# Changing a minibinder against spermidine synthase

The target is spermidine synthase from Campylobacterota, and the sequence used here may represent one domain of the protein. The site of interest combines a helical surface, where nonpolar side chains lie among charged ones, with a polar loop and a lysine from a strand.

Target sequence: MTQTQKEMMALVGACTQEAGDKFLVPNILNDEFNKILTKKFEVYNEDTQEKYDLIIDEKPGDLIKIYEKLNDKGIYITTAASLEDRDLFANLSKLFYIVMPYYFIEDDGSRKALVFASKEIHPTADLIRHRSDFVENTHYYHTDIHLASFVLPKYIFENIKDVIKL

The starting design is an 86-residue minibinder: SFDHIRITHSYEEEDGEPIVIGYVRDFEKDEDHTVIFVEEGDDRWVIKAVYGSETPLPDEVLDEVEREGNEFMKKYKKLVKRLNDN

Co-folded model of the target and the binder:
């Protein structure tokens, strides 16, 4: 996982989750949450049989178990095979109220796909600027790129609009 | 239910057999218990075994674990249906 991917998975989640601070994430992301100067979080790397407000997986997991482990305003972030990963988005859309693919650009120029799935919280309309404008030591993430990363090319949007939830 | 008791449940499969597990944390006594359920009849889950701390769980806690376990499975099956529907 590159520094860019770490930032775009961790900080997109942390800068939108206002309703709670219990995060279940890969340990490689732990330092990213400390980059937000205005808020601290309860970061877990192993399931402690609690409910969480943010769950991040490096690859899609068991969606029903993930949904059940999330609190009422919980967020799930994971990787997608591409911005046109229709089967993943359709399955997420059967469970979550918001399902929005987004992307980042690696330093070599390659585009990589992520997905934001939420029971309620919207990844751009609910952006917490008091967090995103007060991050330090990022390579890639800032407020404008957070917002821009959810803007999809028209041909991609037209292909997936029936399986996502805005 | 009980202010110092945390109860959570999970659905698991062991050798293809469905099991439900209840986790009980008592924050006052600093004790943990694991409660194993089996399905008895249609959509009724009952406690089969309790493991963990030597102090037995009170009957009223076990009743709550059982009630919440059945409620959990009702919700879990509803989600499975939502995922499998077209």
């Amino acid at each position: 996982m590159t520094q860019t991917q770490k930032e775009m998975m961790a900080l997109v989640g942390a800068c939108t989750q206002e309703a709670g601070d219990k995060f279940l994430v890969p340990n490689i992301l732990n330092d990213e949450f400390n980059k937000i100067l205005t808020k601290k979080f309860e970061v877990y790397n192993e399931d402690t049989q609690e409910k969480y407000d943010l769950i991040i997986d490096e690859k899609p997991g068991d969606l029903i178990k993930i949904y059940e482990k999330l609190n009422d305003k919980g967020i799930y972030i994971t990787t997608a095979a591409s911005l046109e990963d229709r089967d993943l988005f359709a399955n997420l859309s059967k469970l979550f109220y918001i399902v929005m693919p987004y992307y980042f650009i690696e330093d070599d120029g390659s585009r990589k796909a992520l997905v934001f799935a939420s029971k309620e919280i919207h990844p751009t309309a609910d952006l917490i600027r008091h967090r995103s404008d007060f991050v330090e030591n990022t390579h890639y993430y800032h407020t404008d790129i957070h917002l821009a990363s959810f803007v999809l090319p028209k041909y991609i949007f037209e292909n997936i609009k029936d399986v996502i939830k805005l | 239910s009980f202010d110092h008791i945390r109860i959570t449940h999970s659905y698991e499969e062991e050798d293809g057999e469905p099991i439900v597990i209840g986790y009980v944390r008592d924050f006052e006594k600093d004790e943990d218990h694991t409660v194993i359920f089996v399905e008895e009849g249609d959509d009724r889950w009952v406690i089969k075994a309790v493991y963990g701390s030597e102090t037995p769980l009170p009957d009223e806690v076990l009743d709550e674990v059982e009630r919440e376990g059945n409620e959990f499975m009702k919700k879990y099956k509803k989600l499975v249906k939502r995922l499998n529907d077209n």

All structures and changes in binding described here come from computation, and none is measured in the laboratory. Each design is made from the running best and compared with it, and its changes carry forward only if the prediction improves.

## Design 1: p.Arg6Lys

The p.Arg6Lys change, in the binder's first strand, is predicted to leave affinity about where it is. Lysine keeps the positive charge of arginine in a smaller group. With either residue the binder cannot be placed reliably on the target, so there are no contacts to compare. The starting design remains the running best.

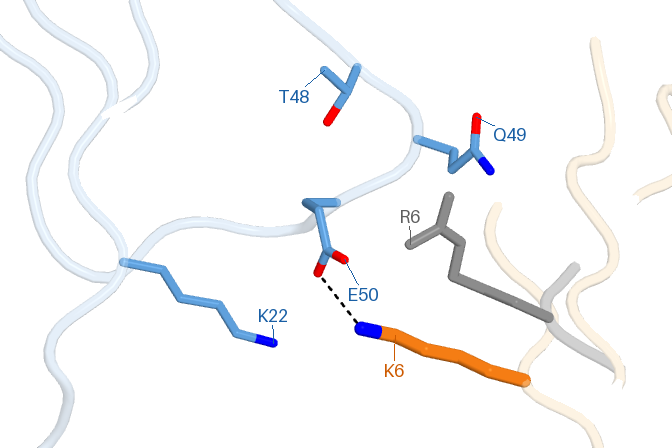
The p.Arg6Lys change, with the old side chain in gray, the new one in orange, and target Lys22, Thr48, Gln49 and Glu50 in blue. Each close-up shows one of several predicted models, with close polar atoms joined by dashes; some don't hold up in repeat predictions, and the text doesn't count them.

## Design 2: p.Ser10Glu

Further along the first strand, p.Ser10Glu is expected to raise affinity. The serine version has no dependable binding position, whereas the variant can be placed, with Glu10 near target Asp47. Both side chains are negative and would ordinarily repel, so this contact does not explain the gain. The variant becomes the running best, and Glu10 carries forward.

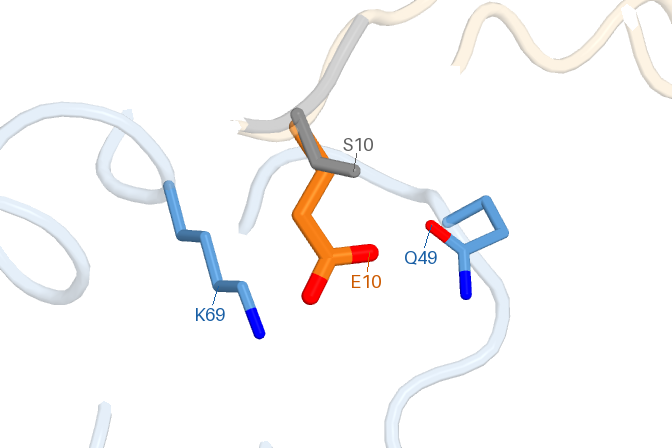
The p.Ser10Glu change, shown with target Gln49 and Lys69.

## Design 3: p.Glu12Arg and p.Arg82His

Between the running best and the variant with p.Glu12Arg and p.Arg82His, the better predicted binder is the running best, by far. Binder Glu12, in the first strand, forms a salt bridge with target Lys65. Arg82, in the binder's helix, hydrogen-bonds to the backbone of target Lys94 and Leu95.

The variant has no reliable placement. Arginine at position 12 could repel the lysine, and histidine at 82 may fall short of the target backbone, but the two effects cannot be separated. Neither change is kept.

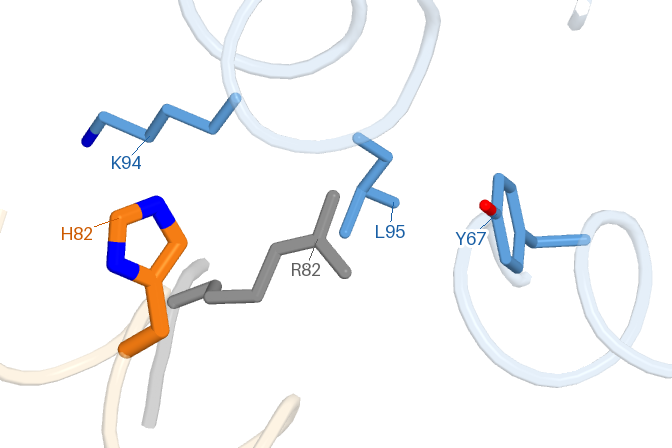
The p.Arg82His change overlaid on the earlier design's pose, with target Tyr67, Lys94 and Leu95.

## Design 4: p.Arg82Lys and p.Leu83Ala

With p.Arg82Lys and p.Leu83Ala in its helix, the binder is predicted to bind much less strongly. In the running best, Leu83 rests against target Ile64 and Asn91, and its backbone hydrogen-bonds to target Lys94. After the changes, the binder's position becomes uncertain.

Alanine removes most of leucine's nonpolar surface, while lysine retains the charge of Arg82 with a different hydrogen-bonding geometry. Lost packing is a plausible cause, although either change could contribute. Both are discarded.

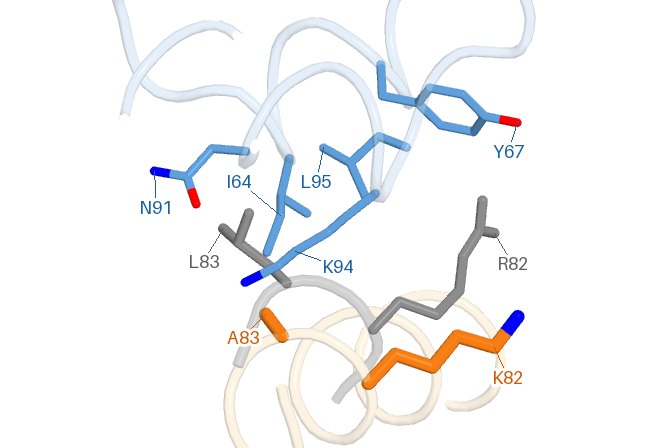
The p.Arg82Lys and p.Leu83Ala changes overlaid on the earlier design's pose, with target Ile64, Tyr67, Asn91, Lys94 and Leu95.

## Design 5: p.Thr34Ser

The p.Thr34Ser change spares predicted affinity. It removes a methyl group from the binder's third strand, where neither threonine nor serine makes lasting contact with the target. The running best keeps Thr34.

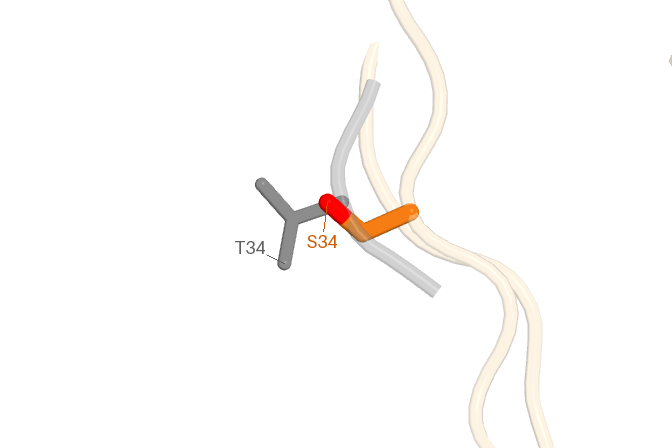
The p.Thr34Ser change, with no target residue near enough to draw.

## Design 6: p.Arg82Glu

In the binder's helix, p.Arg82Glu is expected to lower affinity sharply. Arginine can donate hydrogen bonds to the backbone of target Lys94 and Leu95, but the charged side chain of glutamate cannot, and the variant finds no well-defined position. The cause could be the missing bonds or the arrival of a negative charge near backbone oxygens. This design does not distinguish between them, and Arg82 stays.

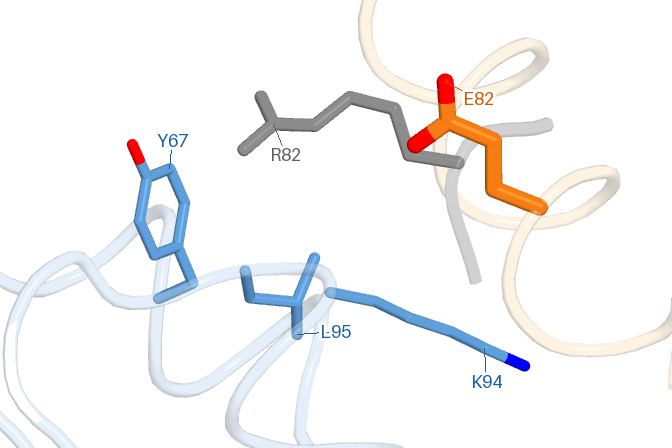
The p.Arg82Glu change, shown with target Tyr67, Lys94 and Leu95.

## Design 7: p.Tyr76His

Of the running best and the p.Tyr76His variant, the better predicted binder is the variant, by a wide margin. Tyr76, in the binder's helix, lies against target Ile64. Histidine instead packs against target Glu68 and hydrogen-bonds to it.

An imidazole ring can donate a hydrogen bond to a carboxylate, and this smaller ring probably holds its donor at a more suitable distance than tyrosine does. His76 joins Glu10 in the running best.

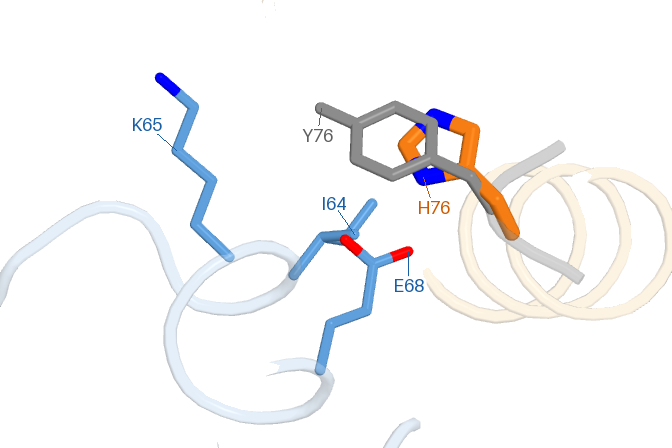
The p.Tyr76His change, shown with target Ile64, Lys65 and Glu68.

## Design 8: p.Glu12Arg and p.Leu79Pro

If the binder receives p.Glu12Arg and p.Leu79Pro, it is expected to bind far less strongly. Before the changes, binder Glu12 pairs with target Lys65, and Leu79 in the helix nestles among target Ile64, Tyr67, Glu68 and Leu95. Afterward, no dependable complex emerges.

Proline offers less packing surface and lacks the backbone amide hydrogen that a regular helix uses. The charge reversal at position 12, shared with design 3, could also be responsible. Neither change carries forward.

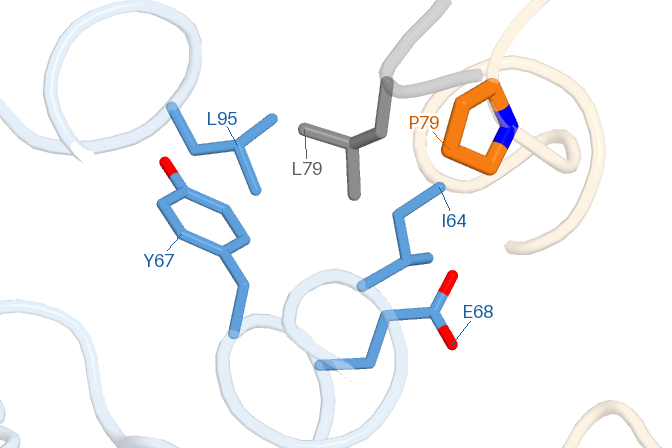
The p.Leu79Pro change overlaid on the earlier design's pose, with target Ile64, Tyr67, Glu68 and Leu95.

## Design 9: p.Phe72Ile

The p.Phe72Ile change severely compromises predicted affinity. Binder Phe72, one helical turn from His76, leans against target Glu68, whereas isoleucine maintains no contact with the target. Both side chains are nonpolar, so the reach and flat face of the ring probably matter more than hydrophobicity alone. Phe72 is retained.

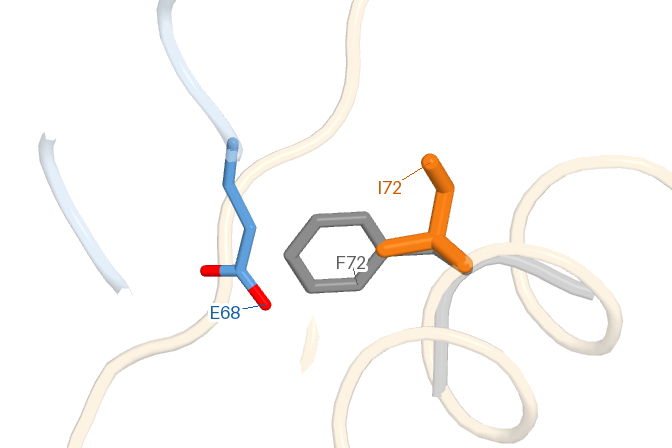
The p.Phe72Ile change, shown with target Glu68.

## Design 10: p.Val80Thr

In the binder's helix, p.Val80Thr is expected to leave affinity essentially intact. Valine packs against target Ile64, while threonine, similar in shape but with a hydroxyl in place of a methyl, only grazes it. This contact can apparently loosen at little cost. With no gain, Val80 stays.

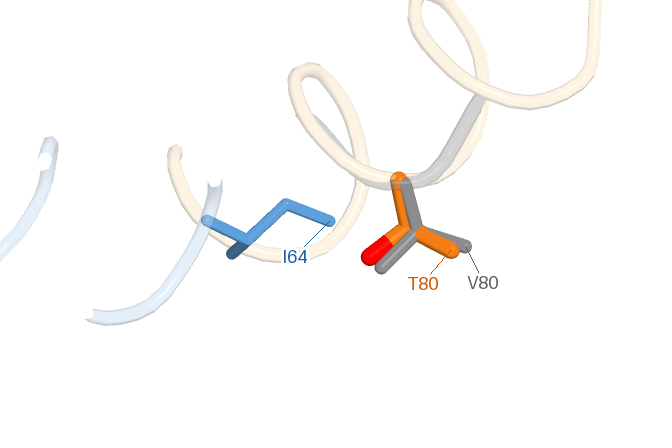
The p.Val80Thr change, shown with target Ile64.

## Design 11: p.Arg6Gln

Of the running best and the p.Arg6Gln variant, neither is predicted to be clearly the better binder. Arg6, in the first strand, lies along target Glu50 and forms a salt bridge with it, but also sits near the positive charge of target Lys22. Neutral glutamine scarcely reaches either.

In the variant, binder Arg25 gains a salt bridge to Glu50. This replacement, perhaps with relief of the repulsion, may offset the loss. The running best keeps Arg6.

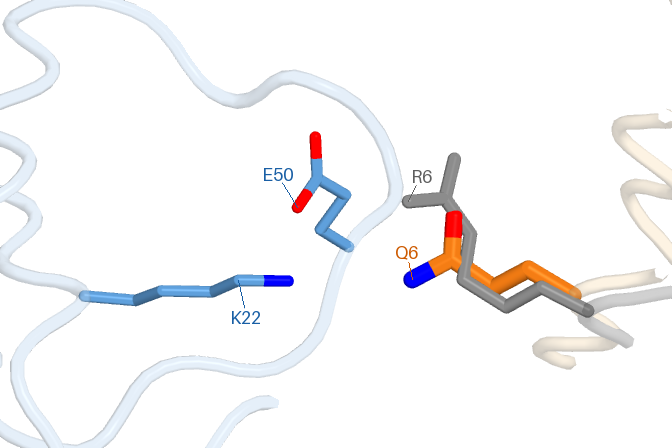
The p.Arg6Gln change, shown with target Lys22 and Glu50.

## Design 12: p.Arg82Leu

With p.Arg82Leu, the binder is predicted to bind about as strongly as before. Leucine only brushes target Lys94 and Leu95 and cannot make arginine's hydrogen bonds to their backbone, so those bonds appear dispensable here.

This suggests that negative charge is the difficulty in design 6, although that design also lacks His76 and may be more easily disrupted. Arg82 remains.

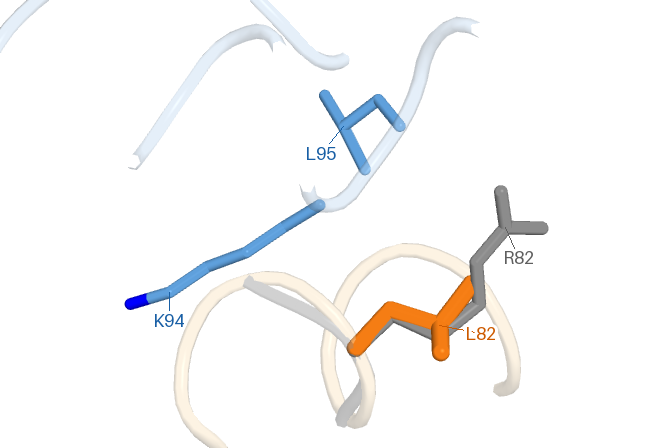
The p.Arg82Leu change, shown with target Lys94 and Leu95.

## Design 13: p.Lys48Asp and p.His76Tyr

Together, p.Lys48Asp and p.His76Tyr greatly compromise computed affinity. Binder position 48, in the fourth strand, has no persistent target contact with either side chain. Restoring tyrosine at 76 exchanges the hydrogen bond and packing with target Glu68 for the earlier contact with Ile64.

Because design 7 isolates the opposite substitution, the reversion is the likelier cause, though an indirect effect of Asp48 remains possible. Both changes are dropped.

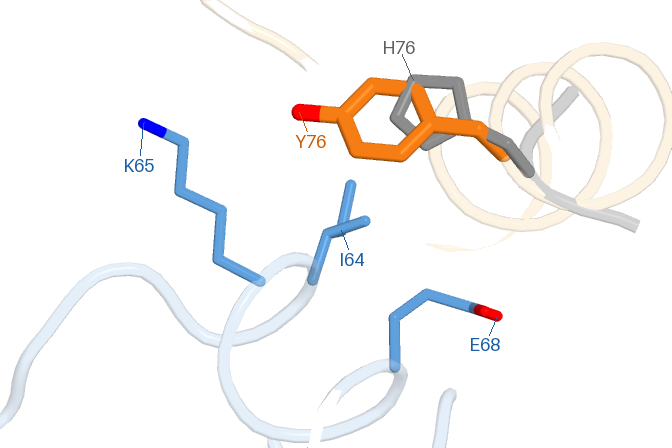
The p.His76Tyr change, shown with target Ile64, Lys65 and Glu68.

## Design 14: p.Thr8Val and p.Lys78Ile

The combination of p.Thr8Val and p.Lys78Ile is expected to raise affinity. In the binder's first strand, Thr8 hydrogen-bonds to the backbone of target Gln49. Valine gives up that bond and settles against target Glu50 and Lys51, whose side chains offer nonpolar carbon atoms beneath their charged tips.

Position 78, in the binder's helix, makes no sustained target contact as lysine or isoleucine. The new packing is thus the more visible explanation, but neither change is tested alone. Both enter the running best.

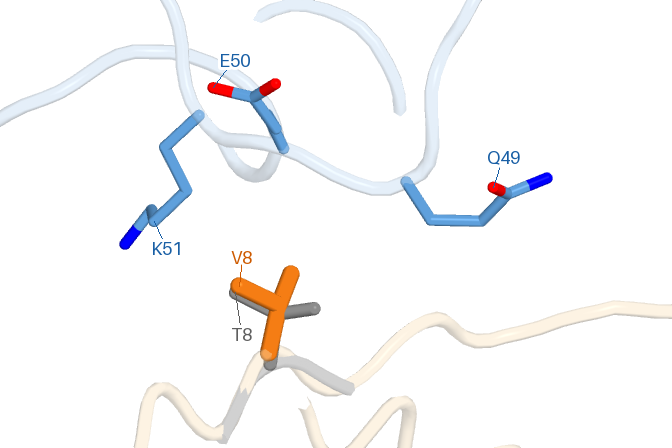
The p.Thr8Val change, shown with target Gln49, Glu50 and Lys51.

## Design 15: p.Glu28Asp

Between the running best and the p.Glu28Asp variant, the prediction favors neither. The change shortens an acidic side chain in a binder loop, and neither version steadily engages the target. Elsewhere, the backbone hydrogen bond from binder Leu83 to target Lys94 disappears, apparently at little cost. Glu28 stays.

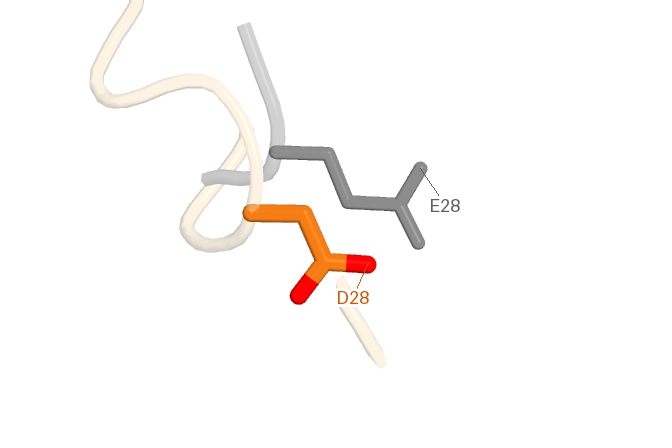
The p.Glu28Asp change, with no target residue close enough to show.

## Design 16: p.Phe37Leu

If changed by p.Phe37Leu, the binder is expected to bind about as strongly. Neither the aromatic ring nor the smaller leucine holds a contact with the target from this position in the third strand, which is consistent with the outcome. Phe37 is retained.

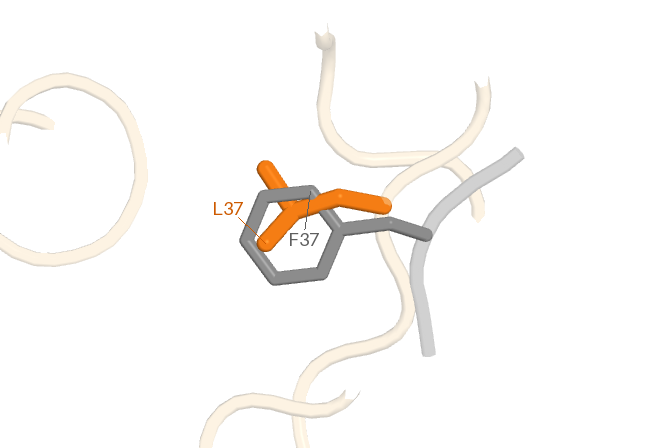
The p.Phe37Leu change, with no target residue within drawing distance.

## Design 17: p.Ile21Val and p.Tyr51Glu

The p.Ile21Val and p.Tyr51Glu changes together spare predicted affinity. They lie in the binder's second and fourth strands, without regular target contact before or after. The variant does lose the salt bridge between binder Glu12 and target Lys65, which suggests that this pairing is not essential here. Neither change is adopted.

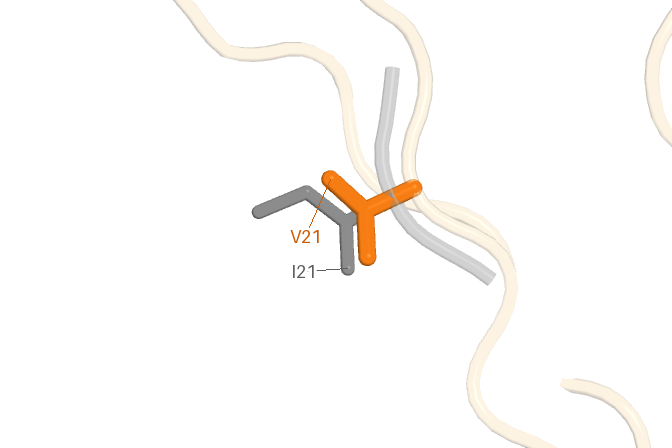
The p.Ile21Val change, with no target residue near enough to appear.

## The final design

Design 14 is the best overall. It carries p.Thr8Val, p.Ser10Glu, p.Tyr76His and p.Lys78Ile, is predicted to bind far better than the starting design, and has a confidently modelled interface.

Final sequence: SFDHIRIVHEYEEEDGEPIVIGYVRDFEKDEDHTVIFVEEGDDRWVIKAVYGSETPLPDEVLDEVEREGNEFMKKHKILVKRLNDN

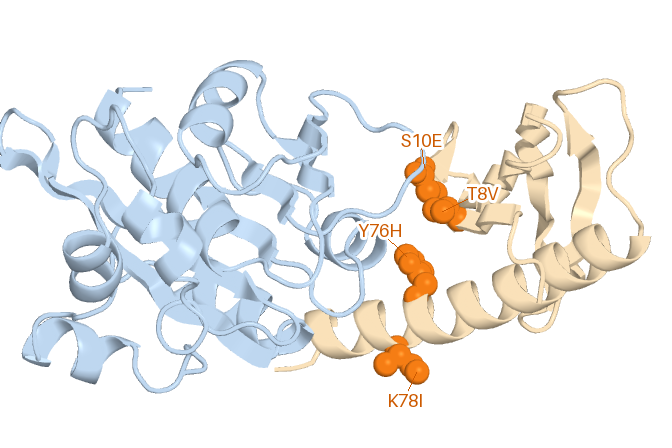
The final complex, with the target in pale blue, the binder in pale orange, and side chains that differ from the start as orange spheres.

## What this target wants from a binder

The predictions favor a binder helix that covers the target's helical surface from Ile64 to Glu68 and around Leu95. The clearest preferences are at Glu68, which is best met by an aromatic ring at binder position 72 and a hydrogen-bonding histidine at 76. Binder Leu79, Val80 and Leu83 supply nonpolar packing around target Ile64. Position 80 tolerates threonine, while the leucines seem worth preserving, although neither is changed alone.

Along the binder's first strand, the predictions favor valine at 8 against the target loop, tested only together with Ile78, and glutamate at 10, for reasons the contacts leave open. Binder Tyr23 adds packing against target Gln49. The salt bridges from binder Arg6 and Glu12 appear individually replaceable or dispensable, and position 82 accepts arginine or leucine.

The predictions argue against isoleucine at 72, tyrosine at 76 and glutamate at 82. Arginine at 12, proline at 79 and alanine at 83 are also best avoided, with less certainty, because each occurs only alongside another change.